The target is a bacterial imidazolonepropionase.

Target sequence: MPTFLGAHAVPRDMSADEYVDLMTSEMLPRVAQQKLAEFCDVFCEPGYFDIVQSRKILSGAKKLGLKLRIHADQLSNSGGAKLAAELEATTADHLEQTDEHGIAAMKSAGVQPVLLPGSVYALGSSGYPHAREMIAAGLAVAIATDFNPGSSPTPSMPMILALACTQMKMSPAEAITASTLNAAYSLSRGDKIGSLEADKLANFAIFDCEDYRELAYWFGIPQTHSVYVKGERVV

Starting minibinder sequence: SKSELFSKPRILIFEWENEEGEYILVVAMKGEEFEIDLAFDSNGKEVDVESFSDEDLESIAEVLEQIIEIVEANQ

Here is the predicted structure of the unmutated complex.
């Protein structure tokens, strides 16, 4: 599913505000007109795109009919999760520094958290997102490998599961659900009409192992056979 | 083919529902035999798999058959 990722780094020869103007006035309208992307994503972090700049980009994308994702609160609690809620984004990604107020806002607005523990691991950081609080709040927590070119290299999914259990205190079952069905749901959520079709479509994942606990303990060994969303293979 | 999916042990994770609600099931598949290892309700809370009725188990088996057919159609 195509995502516009231009709002993850500012080109060397322009200011951030100049680039925001370019994106909102020229790039996003062209992307929407030519149907080159379904989603717009922004890296909302002080030093990259601040809250004001991020709101401008995402509001512009939303007016053009794009769905929204936001990389938020990775390095600071800067209000990115609340912005995601304000704009009714489909997902908010990272959330390492998100507090209980951001979690509550996401829950109220239906924003799905997508946690990226491989990114924390790759940075050598100990600041993992608060998955227990998100689950307790009733959020459908997803965990994923990070395919964003502006982020650190992404470990394999079995390693992501191990990090979820050891660093984010998720049970093996919670980590498996978060990395499979919840992650697939985050990719297929487009609007409320799509949810009306779900009862005739099968979402499932198949793994090459005898015991589900092996998925959490097998560091670095890929075990995914296939993943299906709405009856179609996506992995 | 149908035999490829049965060629080694597999874990299947899928959505299922009955009249009480929606669930996520974690099922071990060894050959043509299936065992429900875990079940979670729509809030993510673990459910006692032994609490499922015979009608529930038959419904789950039907979903598994549909999953197998989908996988085989995509081979």
């Amino acid at each position: 599913m195509p995502t516009f990722l231009g709002a993850h780094a500012v080109p060397r020869d322009m200011s951030a505000d100049e680039y925001v103007d370019l994106m909102t006035s020229e790039m996003l309208p062209r992307v929407a007109q030519q149907k080159l992307a379904e989603f717009c994503d922004v890296f909302c972090e002080p030093g990259y795109f601040d809250i004001v700049q991020s709101r401008k980009i995402l509001s512009g994308a939303k007016k053009l009919g794009l769905k929204l994702r936001i990389h938020a609160d990775q390095l600071s609690n800067s209000g990115g999760a609340k912005l995601a809620a304000e704009l009714e984004a489909t997902t908010a990604d990272h959330l390492e520094q998100t507090d209980e107020h951001g979690i509550a806002a996401m829950k109220s607005a239906g924003v799905q958290p997508v946690l990226l523990p491989g990114s924390v691991y790759a940075l050598g950081s100990s600041g993992y997102p608060h998955a227990r609080e998100m689950i307790a709040a009733g959020l459908a927590v997803a965990i994923a490998t990070d395919f964003n070119p502006g982020s650190s290299p992404t470990p394999s999914m079995p390693m992501i599961l191990a990090l979820a259990c050891t660093q984010m205190k998720m049970s093996p079952a919670e980590a498996i659900t978060a990395s499979t069905l919840n992650a697939a749901y985050s990719l297929s959520r487009g609007d409320k009409i799509g949810s009306l079709e779900a009862d005739k479509l099968a979402n499932f994942a198949i793994f090459d192992c005898e015991d589900y606990r092996e998925l959490a303990y097998w560091f670095g060994i890929p075990q995914t056979h296939s993943v299906y969303v709405k009856g179609e293979r996506v992995v | 083919s149908k035999s490829e999916l049965f060629s080694k042990p597999r874990i299947l994770i899928f959505e299922w529902e009955n009249e009480e609600g929606e669930y996520i099931l974690v099922v071990a598949m060894k050959g043509e035999e299936f065992e429900i290892d875990l079940a979670f309700d729509s809030n993510g809370k673990e459910v006692d798999v032994e609490s499922f009725s015979d009608e529930d188990l038959e419904s789950i088996a039907e979903v598994l058959e549909q999953i197998i057919e989908i996988v085989e159609a995509n081979q």

All structures and binding effects described here are model predictions, not experimental findings.

## Design 1

What happens when the starting binder takes I11V and I13D in its first strand and I70R in its helix?

Prediction: The design ranks lower, and the starting sequence remains the parent. No reliable binding pose emerges. In the parent, binder I11 and I13 pair through their backbones with target F207 and A205, while I13 rests against target I176 and F207, and I70 against F204 and Y228. Charges probably suit these greasy surfaces poorly, though no substitution is tested alone.

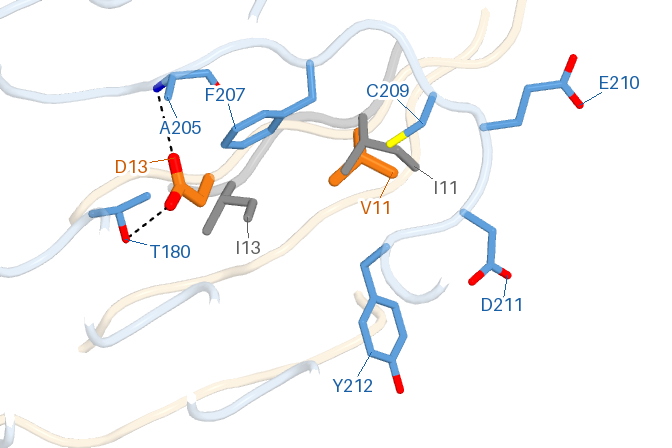
I11V and I13D near target A205, F207 and Y212, with old side chains gray, new ones orange and target residues blue. In every panel, a dashed line is a polar contact in that particular model; the text goes by what most predictions agree on, which may be fewer bonds.

## Design 2

How does the binder respond to F6L in a loop and E55D in the helix?

Prediction: The ranking is essentially unchanged, and the parent stays. Neither position holds a consistent contact with the target, before or after.

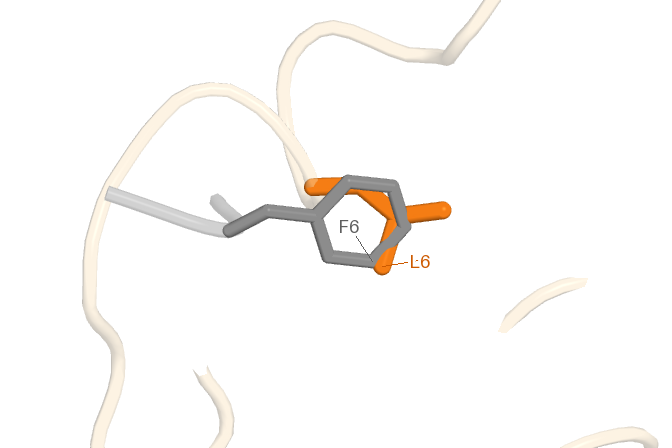
F6L, with no target residue near enough to draw.

## Design 3

What do I13L and E17Q, both in the first strand, do?

Prediction: The modelled interface improves, making this the new parent. Binder L13 keeps isoleucine's contacts with target I176, A205 and F207, and binder I11 adds a backbone hydrogen bond to target C209. Position 17 has no lasting contact either way. Leucine's shape may let the strand settle better, but the credit belongs to the pair.

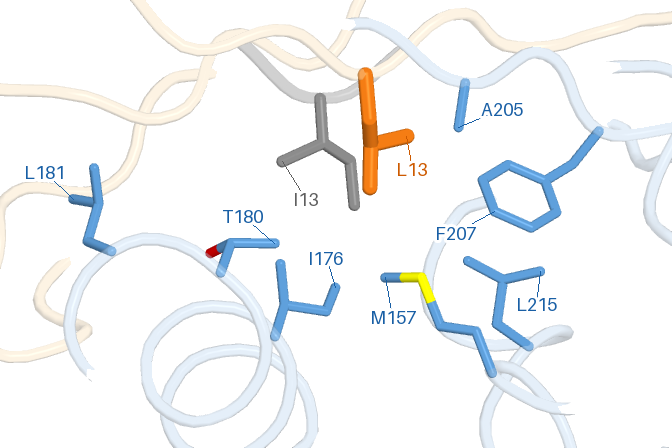
I13L among target I176, A205, F207 and L215.

## Design 4

And if the binder takes L13V, with E22A in its second strand?

Prediction: This pair is predicted to diminish binding and is dropped. The binder finds no dependable pose. Valine may be too short to fill the space by target I176 and F207, and alanine may not reach target L181 as binder E22 does.

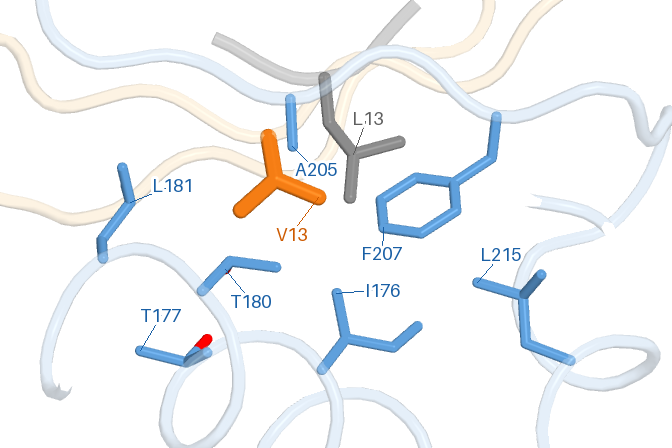
L13V beside target I176, A205 and F207.

## Design 5

What follows from two asparagines in the helix, S59N and I67N?

Prediction: The design ranks higher and becomes the parent. Binder N67 lies against target A202 and F204, as isoleucine does, and adds hydrogen bonds to the backbone of target K200 and A202. Position 59 makes no regular contact, so the likelier cause is an amide meeting accessible backbone at the edge of a hydrophobic patch.

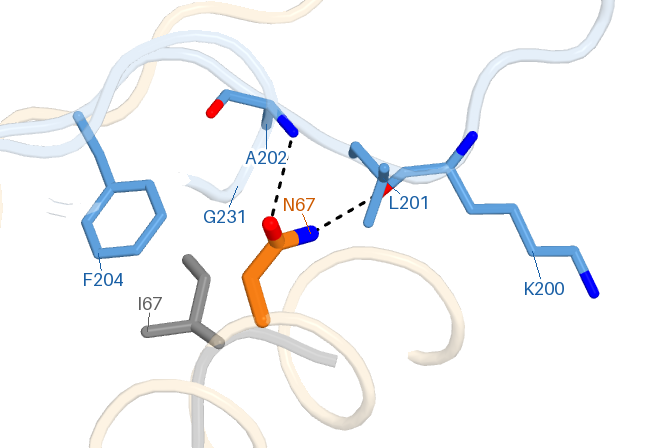
I67N beside target K200, A202 and F204.

## Design 6

How do P9K in a loop, Y23H in the second strand and D41G in the third fare together?

Prediction: The modelled interface deteriorates sharply, so the parent is kept. No trustworthy pose remains. In the parent, binder P9 rests on target E210, while Y23 and D41 only graze the target. Losing a rigid proline and gaining a flexible glycine may loosen the binder itself.

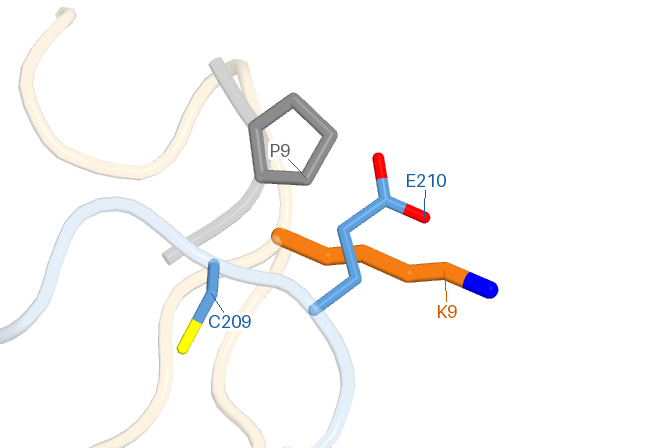
P9K near target C209 and E210.

## Design 7

What about L5Q and K8R, in the loop before the first strand?

Prediction: They are predicted to impair binding and are not retained. Binder R8 preserves lysine's salt bridge to target D208, but Q5 gives up leucine's contact with target I206. That lost hydrophobic cover is a plausible cost.

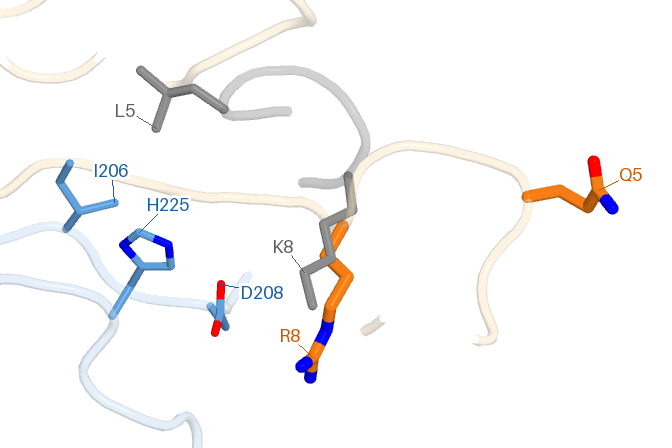
K8R and L5Q near target I206, D208 and H225.

## Design 8

What comes of the loop substitutions S42M and N43Q, with L57Q in the helix?

Prediction: The trio is predicted to boost binding and forms the new parent. Binder M42 keeps serine's backbone hydrogen bond to target N182 and adds packing against A140, N182 and Y185. Where binder N43 only brushes the target, Q43 hydrogen-bonds to the backbone of target G138 and L139. Position 57 has no stable contact, so the longer loop side chains probably supply the gain.

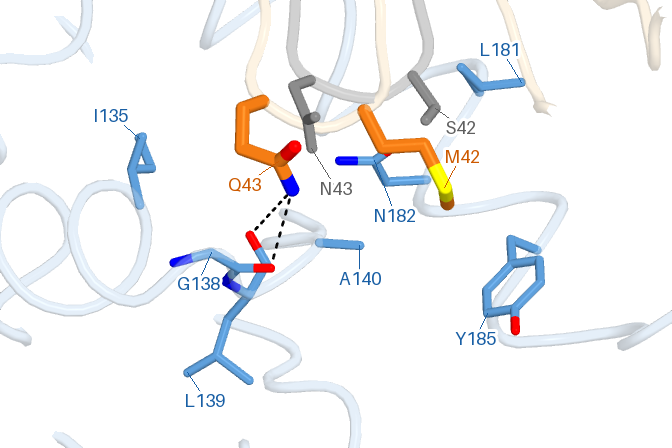
S42M and N43Q near target G138, L139, A140, N182 and Y185.

## Design 9

How does the binder do with E15Q in the first strand and Q43I in that loop?

Prediction: It ranks lower, and the parent stands. Binder position 15 trades contact with target L181 for hydrogen bonds to T180 and N203. However, the side chain of binder I43 cannot hydrogen-bond to target G138 and L139, a loss that may outweigh those additions.

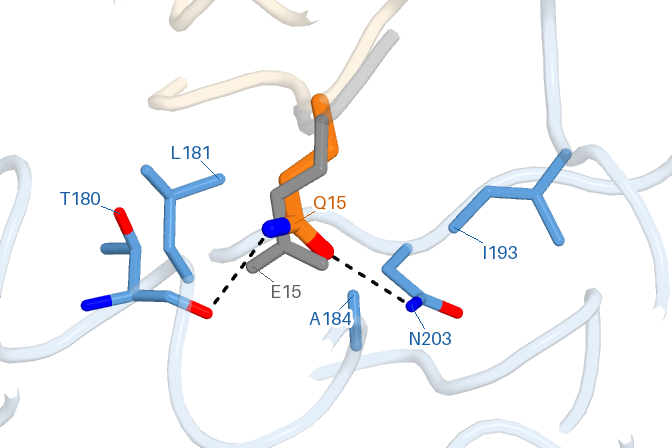
E15Q near target T180, L181 and N203.

## Design 10

What is the effect of L12M and Q17R in the first strand, with E62D in the helix?

Prediction: The modelled interface improves, and all three pass into the parent. Binder R17 exchanges a backbone hydrogen bond to target G194 for a salt bridge with D199. Binder M12 covers target F204 and I206 as leucine does, and position 62 stays out of regular contact. The new charge pair is an appealing explanation, though it is not isolated.

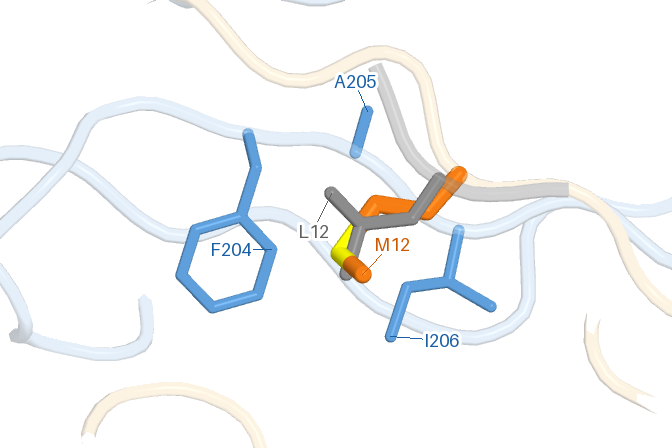
L12M against target F204, A205 and I206.

## Design 11

Where do E15N in the first strand and E72I in the helix leave the binder?

Prediction: The design ranks below the parent and is set aside. In this parent, binder E15 has both a backbone and a side-chain hydrogen bond to target N203. The shorter N15 keeps only the first, and the bridge from binder R17 to target D199 also goes. Position 72 makes no persistent contact, so suspicion falls mainly on N15.

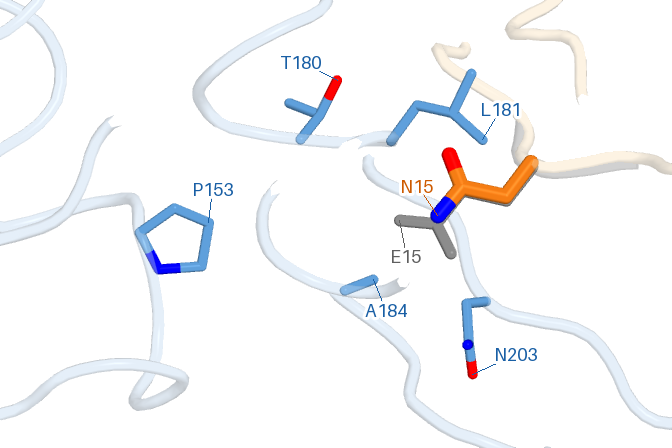
E15N near target T180, L181 and N203.

## Design 12

What happens with P9E in the loop and F40I in the third strand?

Prediction: Binding is predicted to diminish greatly, so neither is kept. The pose shifts, and binder E9 sits near the like charge of target E210. Binder I40 still touches target A173 and adds I176 and T177, but loses phenylalanine's contact with Y212. Since the design with lysine at position 9 also falls steeply, losing proline may matter beyond any repulsion.

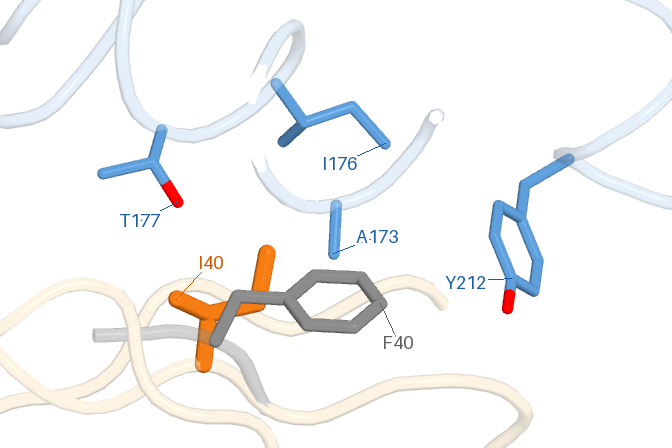
F40I among target A173, I176, T177 and Y212.

## Design 13

How do the strand substitutions L13F and F40Y fare?

Prediction: The design ranks far lower, leaving the parent in place. Binder F13 adds contacts with target I176 and Y212, and binder Y40 hydrogen-bonds to target A173 and T177 while leaving Y212. Meanwhile binder M42 loses its hold on target A140 and its hydrogen bond to N182. The extra bulk may displace neighbouring contacts.

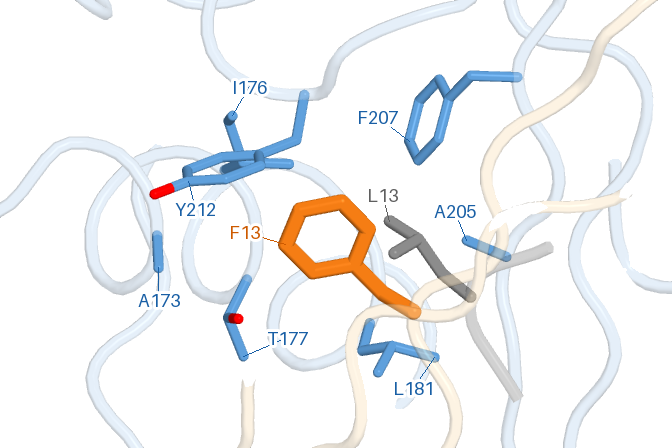
L13F among target I176, F207 and Y212.

## Design 14

What if L5F in the loop joins E15N and R17Q in the first strand?

Prediction: The modelled interface deteriorates, and the parent is unchanged. Binder F5 touches target H225 as well as I206, but binder E4 loses its hydrogen bond to H225, and K8 its salt bridge to target D208. Binder N15 lacks the side-chain bond to target N203, and Q17 lies against target K192 instead of bridging to D199. Any of these losses could contribute.

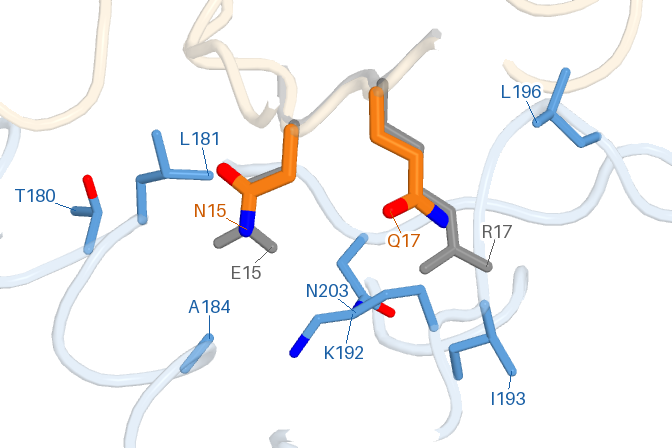
E15N and R17Q near target L181, K192 and N203.

## Design 15

And L5F and E15N with E35Y in the third strand?

Prediction: This combination is predicted to impair binding and is discarded. Binder position 35 has no regular target contact. Binder N15 retains only target L181, and with F5 present, binder E4 and K8 again lose their polar partners. Keeping R17 is not enough to offset these substitutions.

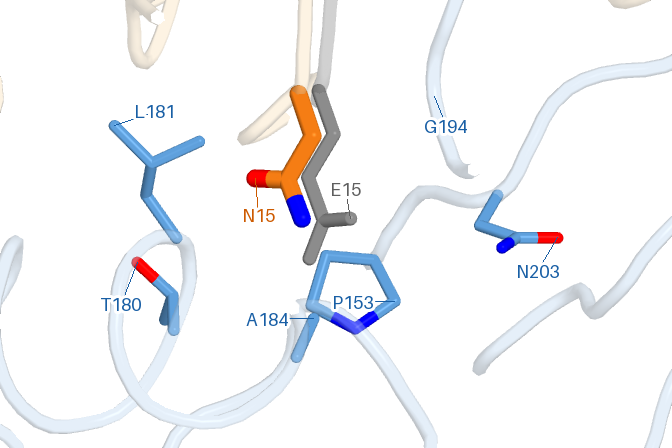
E15N near target L181, A184 and N203.

## Design 16

What do E22I and Y23L in the second strand do alongside Q43V in the loop?

Prediction: They are predicted to diminish binding substantially and are not adopted. Binder E22 lies against target L181 and Y185, whereas I22 merely skims L181, and position 23 loses its faint contact. Binder V43, like isoleucine earlier, forfeits the hydrogen bonds to target G138 and L139. Added hydrophobicity seems a poor replacement for reach and polar pairing here.

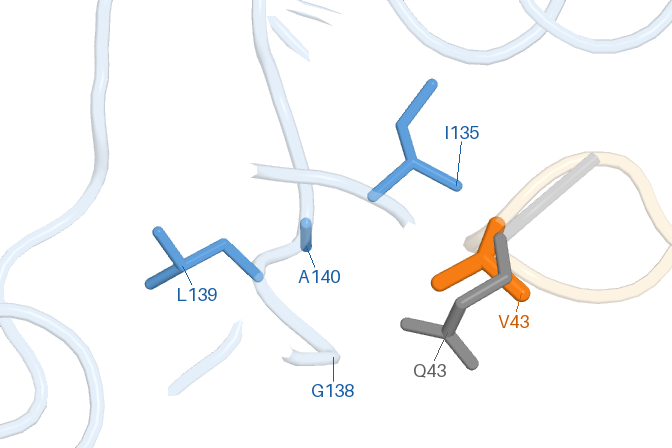
Q43V near target I135, G138, L139 and A140.

## What the predictions favor

Design 10 is the best overall and ranks far above the start. It carries L12M, I13L, E17R, S42M, N43Q, L57Q, S59N, E62D and I67N.

Final sequence: SKSELFSKPRIMLFEWRNEEGEYILVVAMKGEEFEIDLAFDMQGKEVDVESFSDEDQENIADVLEQNIEIVEANQ

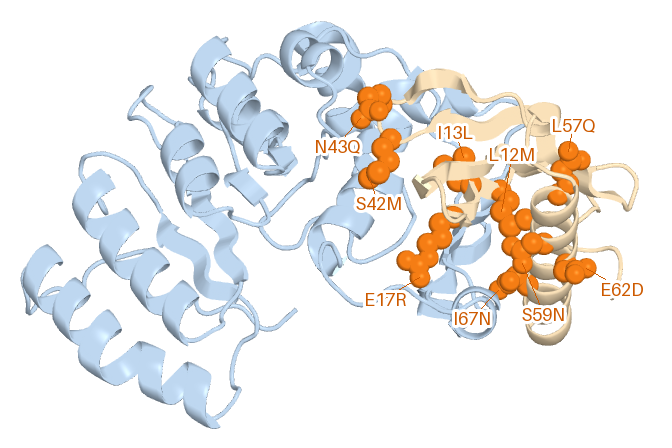
The final complex, with the target pale blue, the binder pale orange and side chains that differ from the start as orange spheres.

The predictions favor a binder strand whose positions 11, 13 and 15 pair with the target backbone at C209, F207, A205 and N203. Hydrophobic side chains should cover the nearby surface: leucine at 5 for target I206, methionine at 12 for F204 and I206, leucine at 13 for F207, phenylalanine at 40 for A173 and Y212, and methionine at 42 for A140 and Y185.

Around that core, they favor well-placed polar groups: binder K8 and R10 facing target D208, R17 facing D199, E15 reaching N203, and the amides of Q43 and N67 meeting target backbone.

Designs rank lower when they replace binder P9, E22 or F40, swap L5 for glutamine or phenylalanine, shorten E15, make position 43 hydrophobic, or put a smaller, charged or aromatic residue at 13. Because substitutions always come in groups, each of these preferences is an inference.